Editing a nanobody against a C_GCAxxG_C_C family protein

The target was a C_GCAxxG_C_C family protein from Eubacteriales.

Target sequence: MNIDKVEKAVDYKHNGCNCCQAVLMAFEDELELSAEQLKTLGSGFGAGMGCMEATCGALIGANMILGMKNNTGTPTGPKSRQLLNDFKAACGATICKDLKGLGTGKVLCECDDCVRNAVRALLD

Starting nanobody, numbered sequentially along its chain: EVQLVESGGGLVQPGGSLRLSCTASGMIFSLFFMGWYRQAPGNQRELAATIDIRGEINYADSVKGRFTISRDKNTVYLQMNSLKPEDTAVYYCHLFTVTPGGFEGDYWGQGTQVTVSS

The two are predicted to dock like this:
């Protein structure tokens, strides 16, 4: 395996995917869903659900992957909390508007880095 | 694709004024905020002024009362009065926006030099 998932996700982001779709598509080969299904599921999560008020779409995509890959019979919640904490530590926030500095003017994490950090947090 | 066109930099004496402008063009659906950041040699890029979609304005403490940001549609202006040597920096236009397809983007201008020197 010589493919860097982190940069594969960024490449998808630059080629017709929002941040959520980009993270999902980088893991297509490890998931049971088709490319079309992954793009459909992720389609509504760009830009904080289009209004900057929601969780970063890249983080949402990573969390969906956690759920889809969980075959342990144990709850996904603890892993989701760790994913969120690792993302927050890397990016400085979890909500789109806070990451982009709406109201503060301070950009904490640009879109490509949000995607990178979501994938990194998923891969631990 | 979104493009940012900056203008208005230059050389000015202390106490002088400059007006920067930045126009965003391309496939823009919602312009969430625009603004100006600046970077002096050897320093990190820092906020100067921003204005968001709701008209909320933020200034760095170091420029309050001297700089005024305003917006007309996709163009943002920075009126810089009472300029000081410490305002010398490259000023970058910044835009966060979303395309009609829901694809978010951070965009930065190439930068315009402001030099305040006697």
């Amino acid at each position: 395996m010589n493919i860097d998932k982190v940069e594969k996700a960024v490449d998808y982001k630059h080629n017709g995917c929002n941040c959520c779709q980009a993270v999902l598509m980088a893991f297509e080969d490890e998931l049971e869903l088709s490319a079309e299904q992954l793009k459909t599921l992720g389609s509504g999560f760009g830009a904080g659900m289009g209004c900057m008020e929601a969780t970063c779409g890249a983080l949402i995509g990573a969390n969906m992957i956690l759920g889809m890959k969980n075959n342990t019979g144990t709850p996904t919640g603890p892993k989701s909390r760790q994913l969120l904490n690792d993302f927050k530590a890397a990016c400085g926030a979890t909500i789109c508007k806070d990451l982009k500095g709406l109201g503060t003017g301070k950009v904490l994490c640009e879109c490509d880095d949000c995607v990178r950090n979501a994938v990194r947090a998923l891969l631990d | 694709e979104v493009q940012l066109v900056e203008s208005g930099g230059g050389l000015v004496q202390p106490g002088g004024s400059l007006r920067l402008s930045c126009t965003a063009s391309g496939m823009i659906f919602s312009l969430f905020f625009m603004g100006w950041y600046r970077q002096a040699p050897g320093n990190q890029r820092e906020l100067a002024a921003t204005i968001d979609i709701r008209g909320e304005i933020n200034y760095a403490d170091s420029v309050k009362g001297r700089f005024t940001i305003s917006r007309d549609k996709n163009t943002v202006y920075l009126q810089m009065n009472s300029l000081k040597p410490e305002d010398t920096a490259v000023y970058y236009c910044h835009l966060f926006t979303v395309t009609p397809g829901g694809f978010e983007g951070d965009y930065w201008g190439q930068g315009t030099q402001v030099t305040v020197s006697s």

All structures and binding effects described here were predicted by computation, and none was measured in a laboratory.

The first step, F33L + N58S + V98F, was predicted to be deleterious. It shrank side chains in the nanobody's CDR1 and CDR2 binding loops and enlarged one in CDR3. Neither the variant nor the starting design could be placed reliably on the target, so no contacts explained the difference. The starting design remained the current lead.

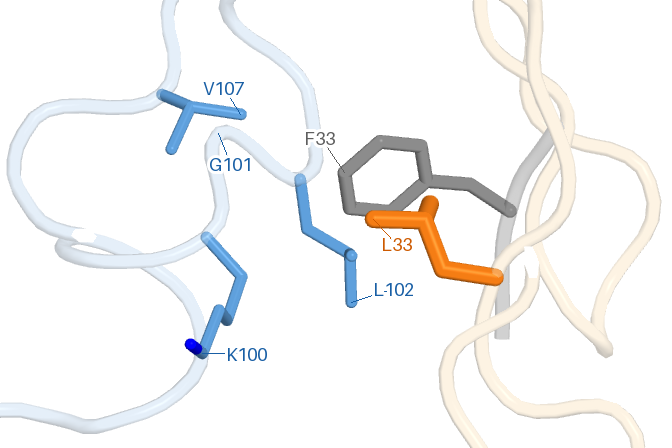
F33L near target Lys100, Leu102 and Val107, with the old side chain in gray, the new one in orange and target residues in blue. Here and below, any dashes link polar atoms that lie close in one sampled model; the description keeps to bonds found in a majority of the models.

F32M + E104Y + D106I made the nanobody less likely to bind, by the model. These edits replaced a CDR1 aromatic ring with a flexible chain and removed two negative charges from CDR3. The binding position was still uncertain, and all three were dropped.

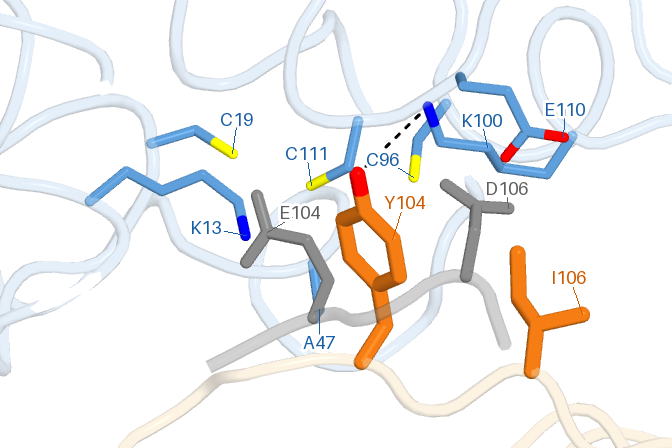
E104Y and D106I near target Lys13, Cys19, Lys100 and Glu110.

G105S was predicted to be deleterious and was set aside. Glycine permits backbone shapes that serine adopts less easily, which may have mattered in CDR3, but there was no dependable complex to check this against.

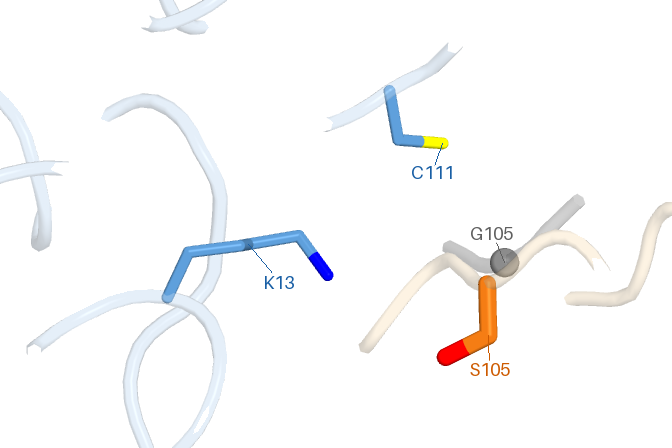
G105S near target Lys13 and Cys111.

With F33Y + R54K + N58T, the design was less likely to bind, by the model. Although these CDR1 and CDR2 edits were chemically conservative, they brought no settled binding position, and the cause of the decline stayed unclear.

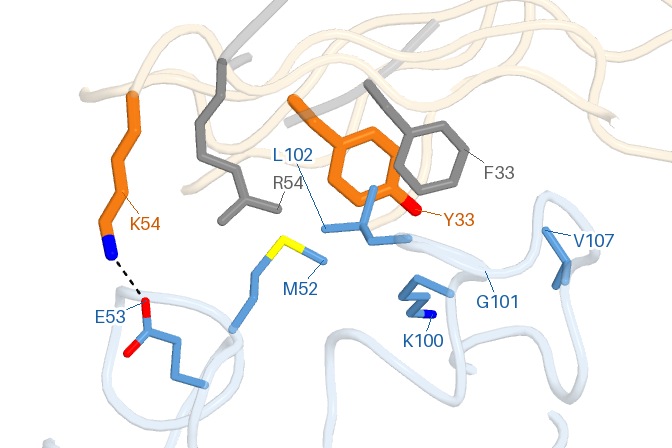
F33Y and R54K near target Met52, Glu53 and Lys100.

The next step, S30R + N58L + G102L, was predicted to be beneficial. The nanobody now had a well-defined position, with each edited residue touching a target loop. Arg30 in CDR1 hydrogen-bonded to the backbone of target Gly50, Leu58 in CDR2 lay against target Gly103 and Thr104, and Leu102 in CDR3 covered target Gly46 and Gly50. Glycines leave the backbone accessible, so the leucines may have found surfaces they could approach closely. No edit could be credited alone, and all three entered the current lead.

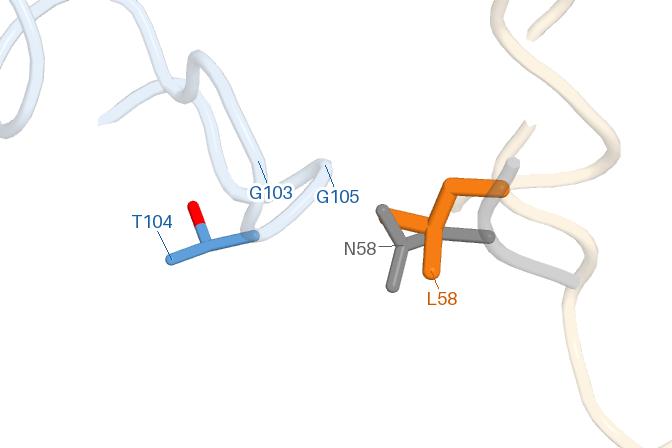
N58L near target Gly103, Thr104 and Gly105.

F96L + F103I + D106S, all in CDR3, was predicted to be neutral. Leu96 kept the contacts of Phe96 with target Met52 and Lys100 but lost Cys96, while Ile103 covered the same target Gly16, Cys17 and Asn18 as Phe103. Ser106 gave up the aspartate's salt bridge to target Lys100 and hydrogen bond to the Cys111 backbone. New interactions, including a salt bridge from binder Glu104 to target Lys100, may have offset these losses. The current lead was unchanged.

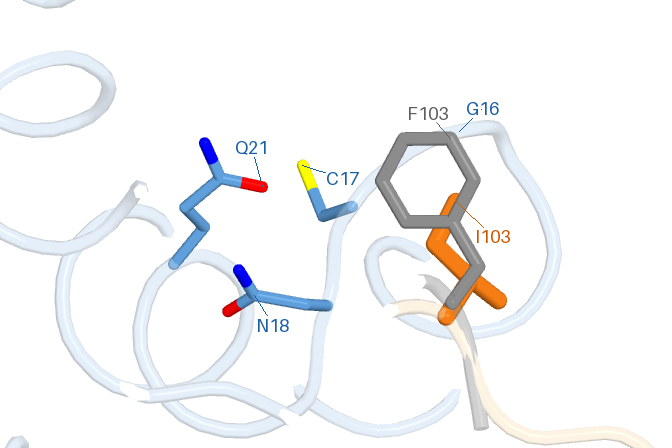
F103I near target Gly16, Cys17 and Asn18.

E104L left the nanobody far less likely to bind, by the model. Glu104 in CDR3 had nestled among target Lys13, Cys19, Gly46, Ala47 and Cys111, with its backbone hydrogen-bonded to Lys13. With leucine, the complex could no longer be modelled reliably. Since the two residues are similar in size, the site probably needed glutamate's charge or polar tip, and Glu104 was retained.

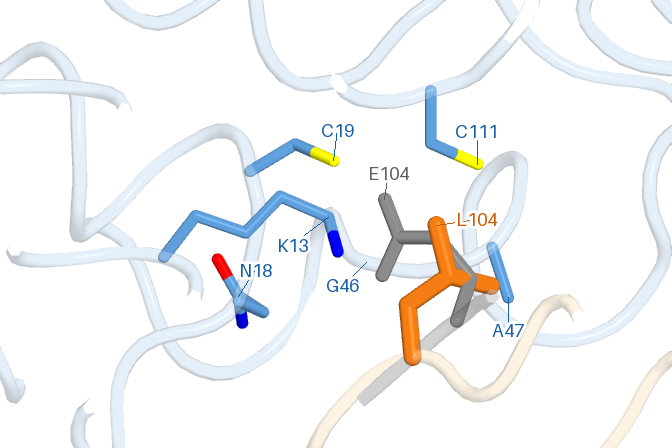
E104L near target Lys13, Cys19, Gly46 and Ala47.

F29Y + E56T + F103I was predicted to be strongly beneficial and became the current lead. Positions 29 in CDR1 and 56 in CDR2 made no lasting target contact before or after, and Ile103 again matched the contacts of Phe103. Binder Glu104 gained a salt bridge to target Lys13 and contact with Asn18, although binder Asp106 now lay near the like-charged target Glu110. Better seating of CDR3 was plausible, but these contacts did not fully explain so large a gain or show which edit caused it.

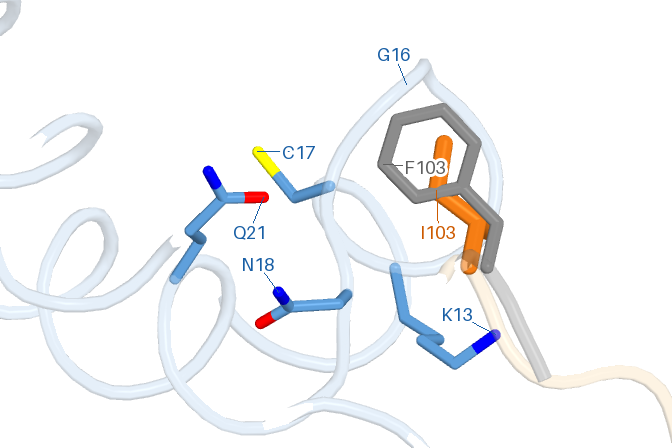
F103I near target Lys13, Gly16, Cys17 and Asn18.

After F33W + L102Y + I103V, the design was much less likely to bind, by the model. Trp33 kept the contacts of Phe33 with target Met52, Lys100 and Leu102 and added Val107. In CDR3, however, Tyr102 lost target Gly44 and Gly46, and the shorter Val103 reached only Cys17. The salt bridge from binder Glu104 to target Lys13 also disappeared. A poorer CDR3 fit may have outweighed any help from the larger CDR1 ring, and the edits were discarded.

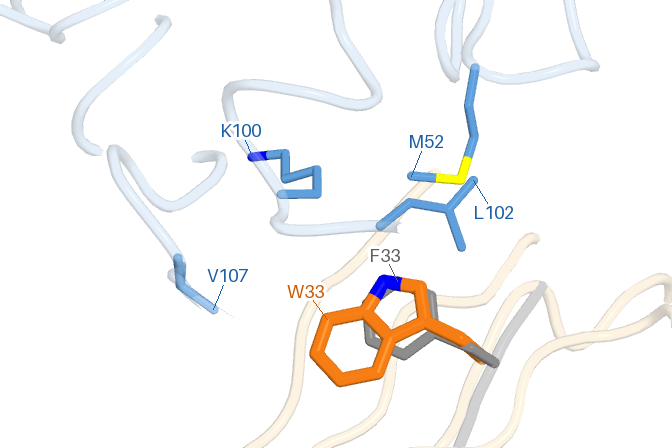
F33W near target Met52, Lys100, Leu102 and Val107.

F33Y + L58N + I103F was predicted to be strongly deleterious. Tyr33 reached target Val107 but lost Met52 and Leu102. Asn58 hydrogen-bonded to the target Gly103 backbone, and Phe103 touched the same residues as isoleucine. Meanwhile, the binder's framework residues Tyr37 and Leu47 lost their packing against the target loop carrying Gly105 and Val107. The added polar contacts apparently did not make up for lost packing, and the current lead stood.

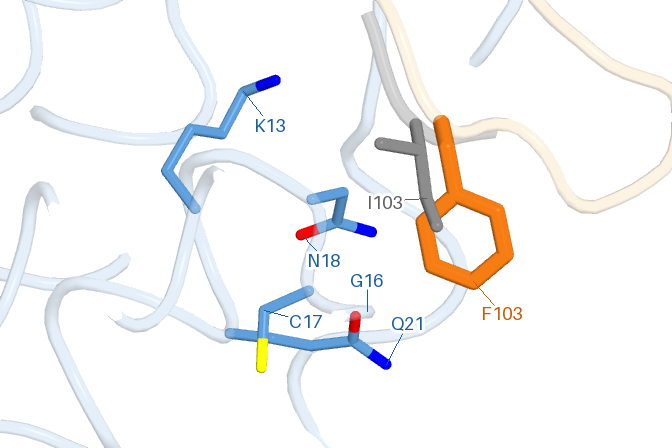
I103F near target Gly16, Cys17 and Asn18.

The single edit F96E made the nanobody far less likely to bind, by the model. Phe96 in CDR3 had rested against target Ala47, Met52, Cys96 and Lys100, whereas glutamate held no consistent contact, even with the lysine. Binder Tyr37 also lost its packing against target Gly105 and Val107. This largely nonpolar patch seemed to need a hydrophobic partner, so Phe96 stayed.

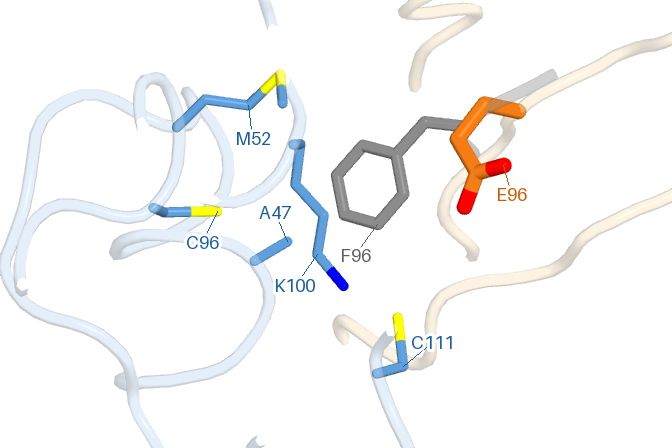
F96E near target Ala47, Met52, Cys96 and Lys100.

D106G was predicted to be beneficial and joined the current lead. Asp106 in CDR3 had formed a salt bridge with target Lys100 and a hydrogen bond to the Cys111 backbone, but it also sat close to the negative Glu110. Glycine merely grazed Cys111. Relief of charge repulsion, or greater backbone freedom, may have been worth more than the lost bonds. The earlier serine had also removed the charge, but its companion edits obscured its effect.

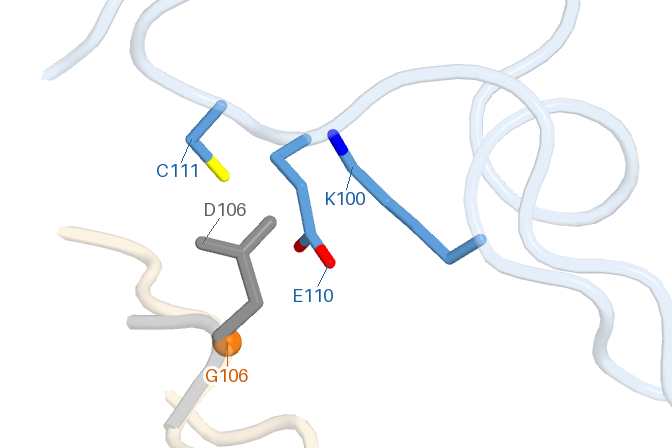
D106G near target Lys100, Glu110 and Cys111.

For E104W, the predicted effect was strongly deleterious. In the current lead, the Glu104 side chain hydrogen-bonded to the backbones of target Cys19 and Ala47. Tryptophan is much bulkier and cannot accept hydrogen bonds as a carboxylate does, and with it the binding position became uncertain. Together with the leucine result, this suggested a site that depended on polar recognition. Glu104 was kept.

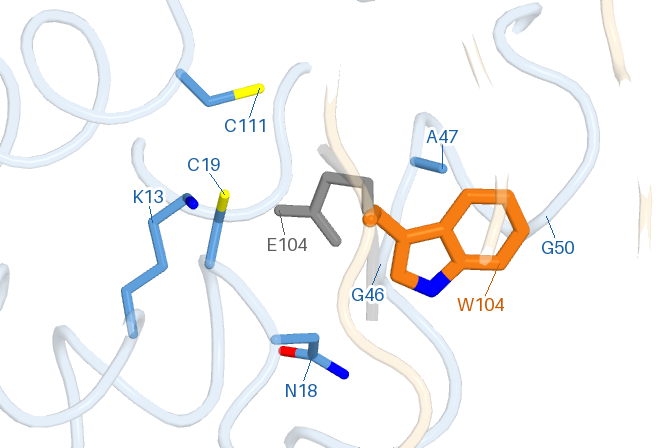
E104W near target Lys13, Cys19, Gly46 and Ala47.

R30T + L58H + G106L produced a design that was much less likely to bind, by the model. Thr30 lost the arginine's faint contact with target Gly50. His58 hydrogen-bonded to the target Gly103 backbone but lost Thr104, and Leu106 reached target Val107. Elsewhere, binder Phe32 lost target Ala47, and binder Phe96 lost target Cys96 and Cys111. The edits may have shifted these aromatic residues out of place, though none could be blamed individually, and none was carried forward.

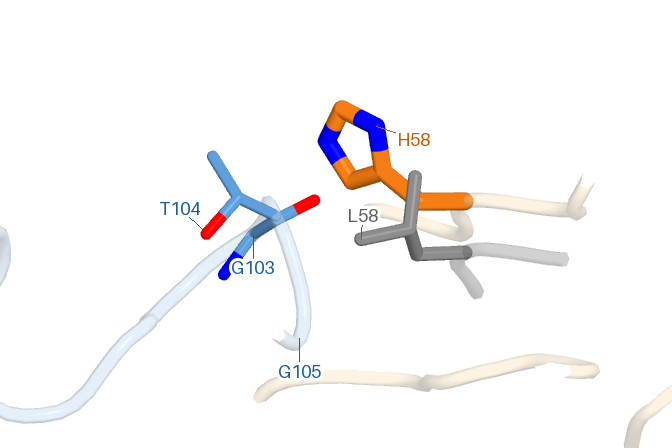
L58H near target Gly103, Thr104 and Gly105.

On its own, F32M was predicted to be neutral. Phe32 in CDR1 had spanned target Ala47, Gly50, Cys51 and Met52, while methionine touched only Cys51 and Met52. Binder Glu104 lost its hydrogen bond to target Cys19 but gained contact with Cys111. Hydrophobic cover of Cys51 and Met52 may have been sufficient here. With no gain, Phe32 remained.

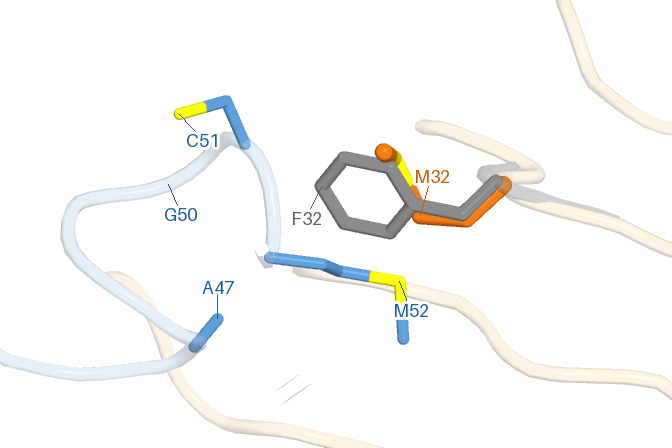
F32M near target Ala47, Gly50, Cys51 and Met52.

L58M made the nanobody less likely to bind, by the model. Both side chains lay against target Gly103 and Thr104, so the contacts did not explain the decline. Leucine's branched, less flexible shape may simply have fitted this loop better, and it was retained.

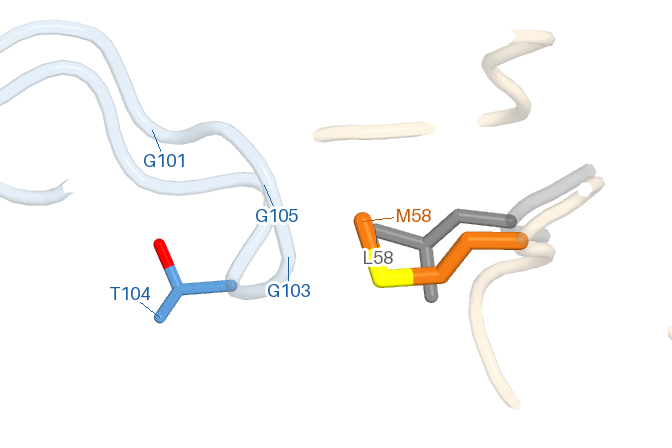
L58M near target Gly103, Thr104 and Gly105.

The best design overall carried F29Y + S30R + E56T + N58L + G102L + F103I + D106G. It had a confidently modelled interface and was far more likely to bind than the starting nanobody, by the model.

Final sequence: EVQLVESGGGLVQPGGSLRLSCTASGMIYRLFFMGWYRQAPGNQRELAATIDIRGTILYADSVKGRFTISRDKNTVYLQMNSLKPEDTAVYYCHLFTVTPGLIEGGYWGQGTQVTVSS

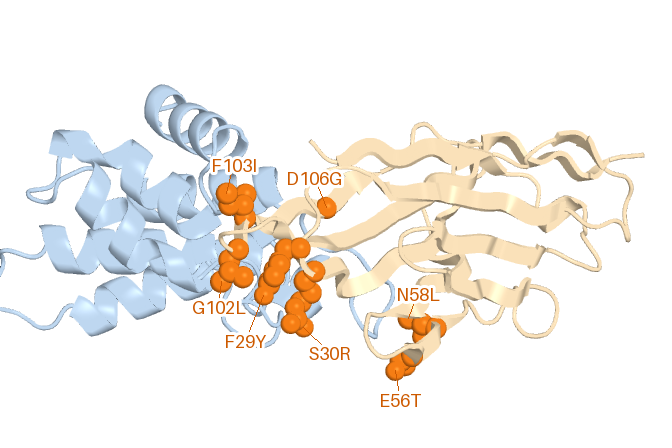
The whole final complex, with the target in pale blue, the nanobody in pale orange and side chains that differ from the start as orange spheres.

For this target, the predictions favored a polar anchor supported by hydrophobic packing. The clearest preferences were glutamate at binder position 104, hydrogen-bonded to the target Cys19 and Ala47 backbones, and a hydrophobic residue at 96, preferably phenylalanine, against target Met52, Cys96, Lys100 and Cys111. They also favored leucine at 58 against target Gly103 and Thr104, and glycine over aspartate at 106. Binder position 32 accepted phenylalanine or methionine against target Cys51 and Met52.

Other parts of the predicted interface were never tested singly. Binder Phe33 covered target Met52, Lys100 and Leu102, binder Leu102 met target Gly44, and binder Ile103 lay along the target loop from Gly16 to Asn18. In the framework, Tyr37 and Leu47 packed against target Gly105, Tyr37 also reached Val107, and Trp108 hydrogen-bonded to target Glu110.

The predictions argued against a hydrophobic replacement at binder position 104, an acid at 96 and a negative charge beside target Glu110. They also suggested caution with edits that add a hydrogen bond or salt bridge while loosening the surrounding packing.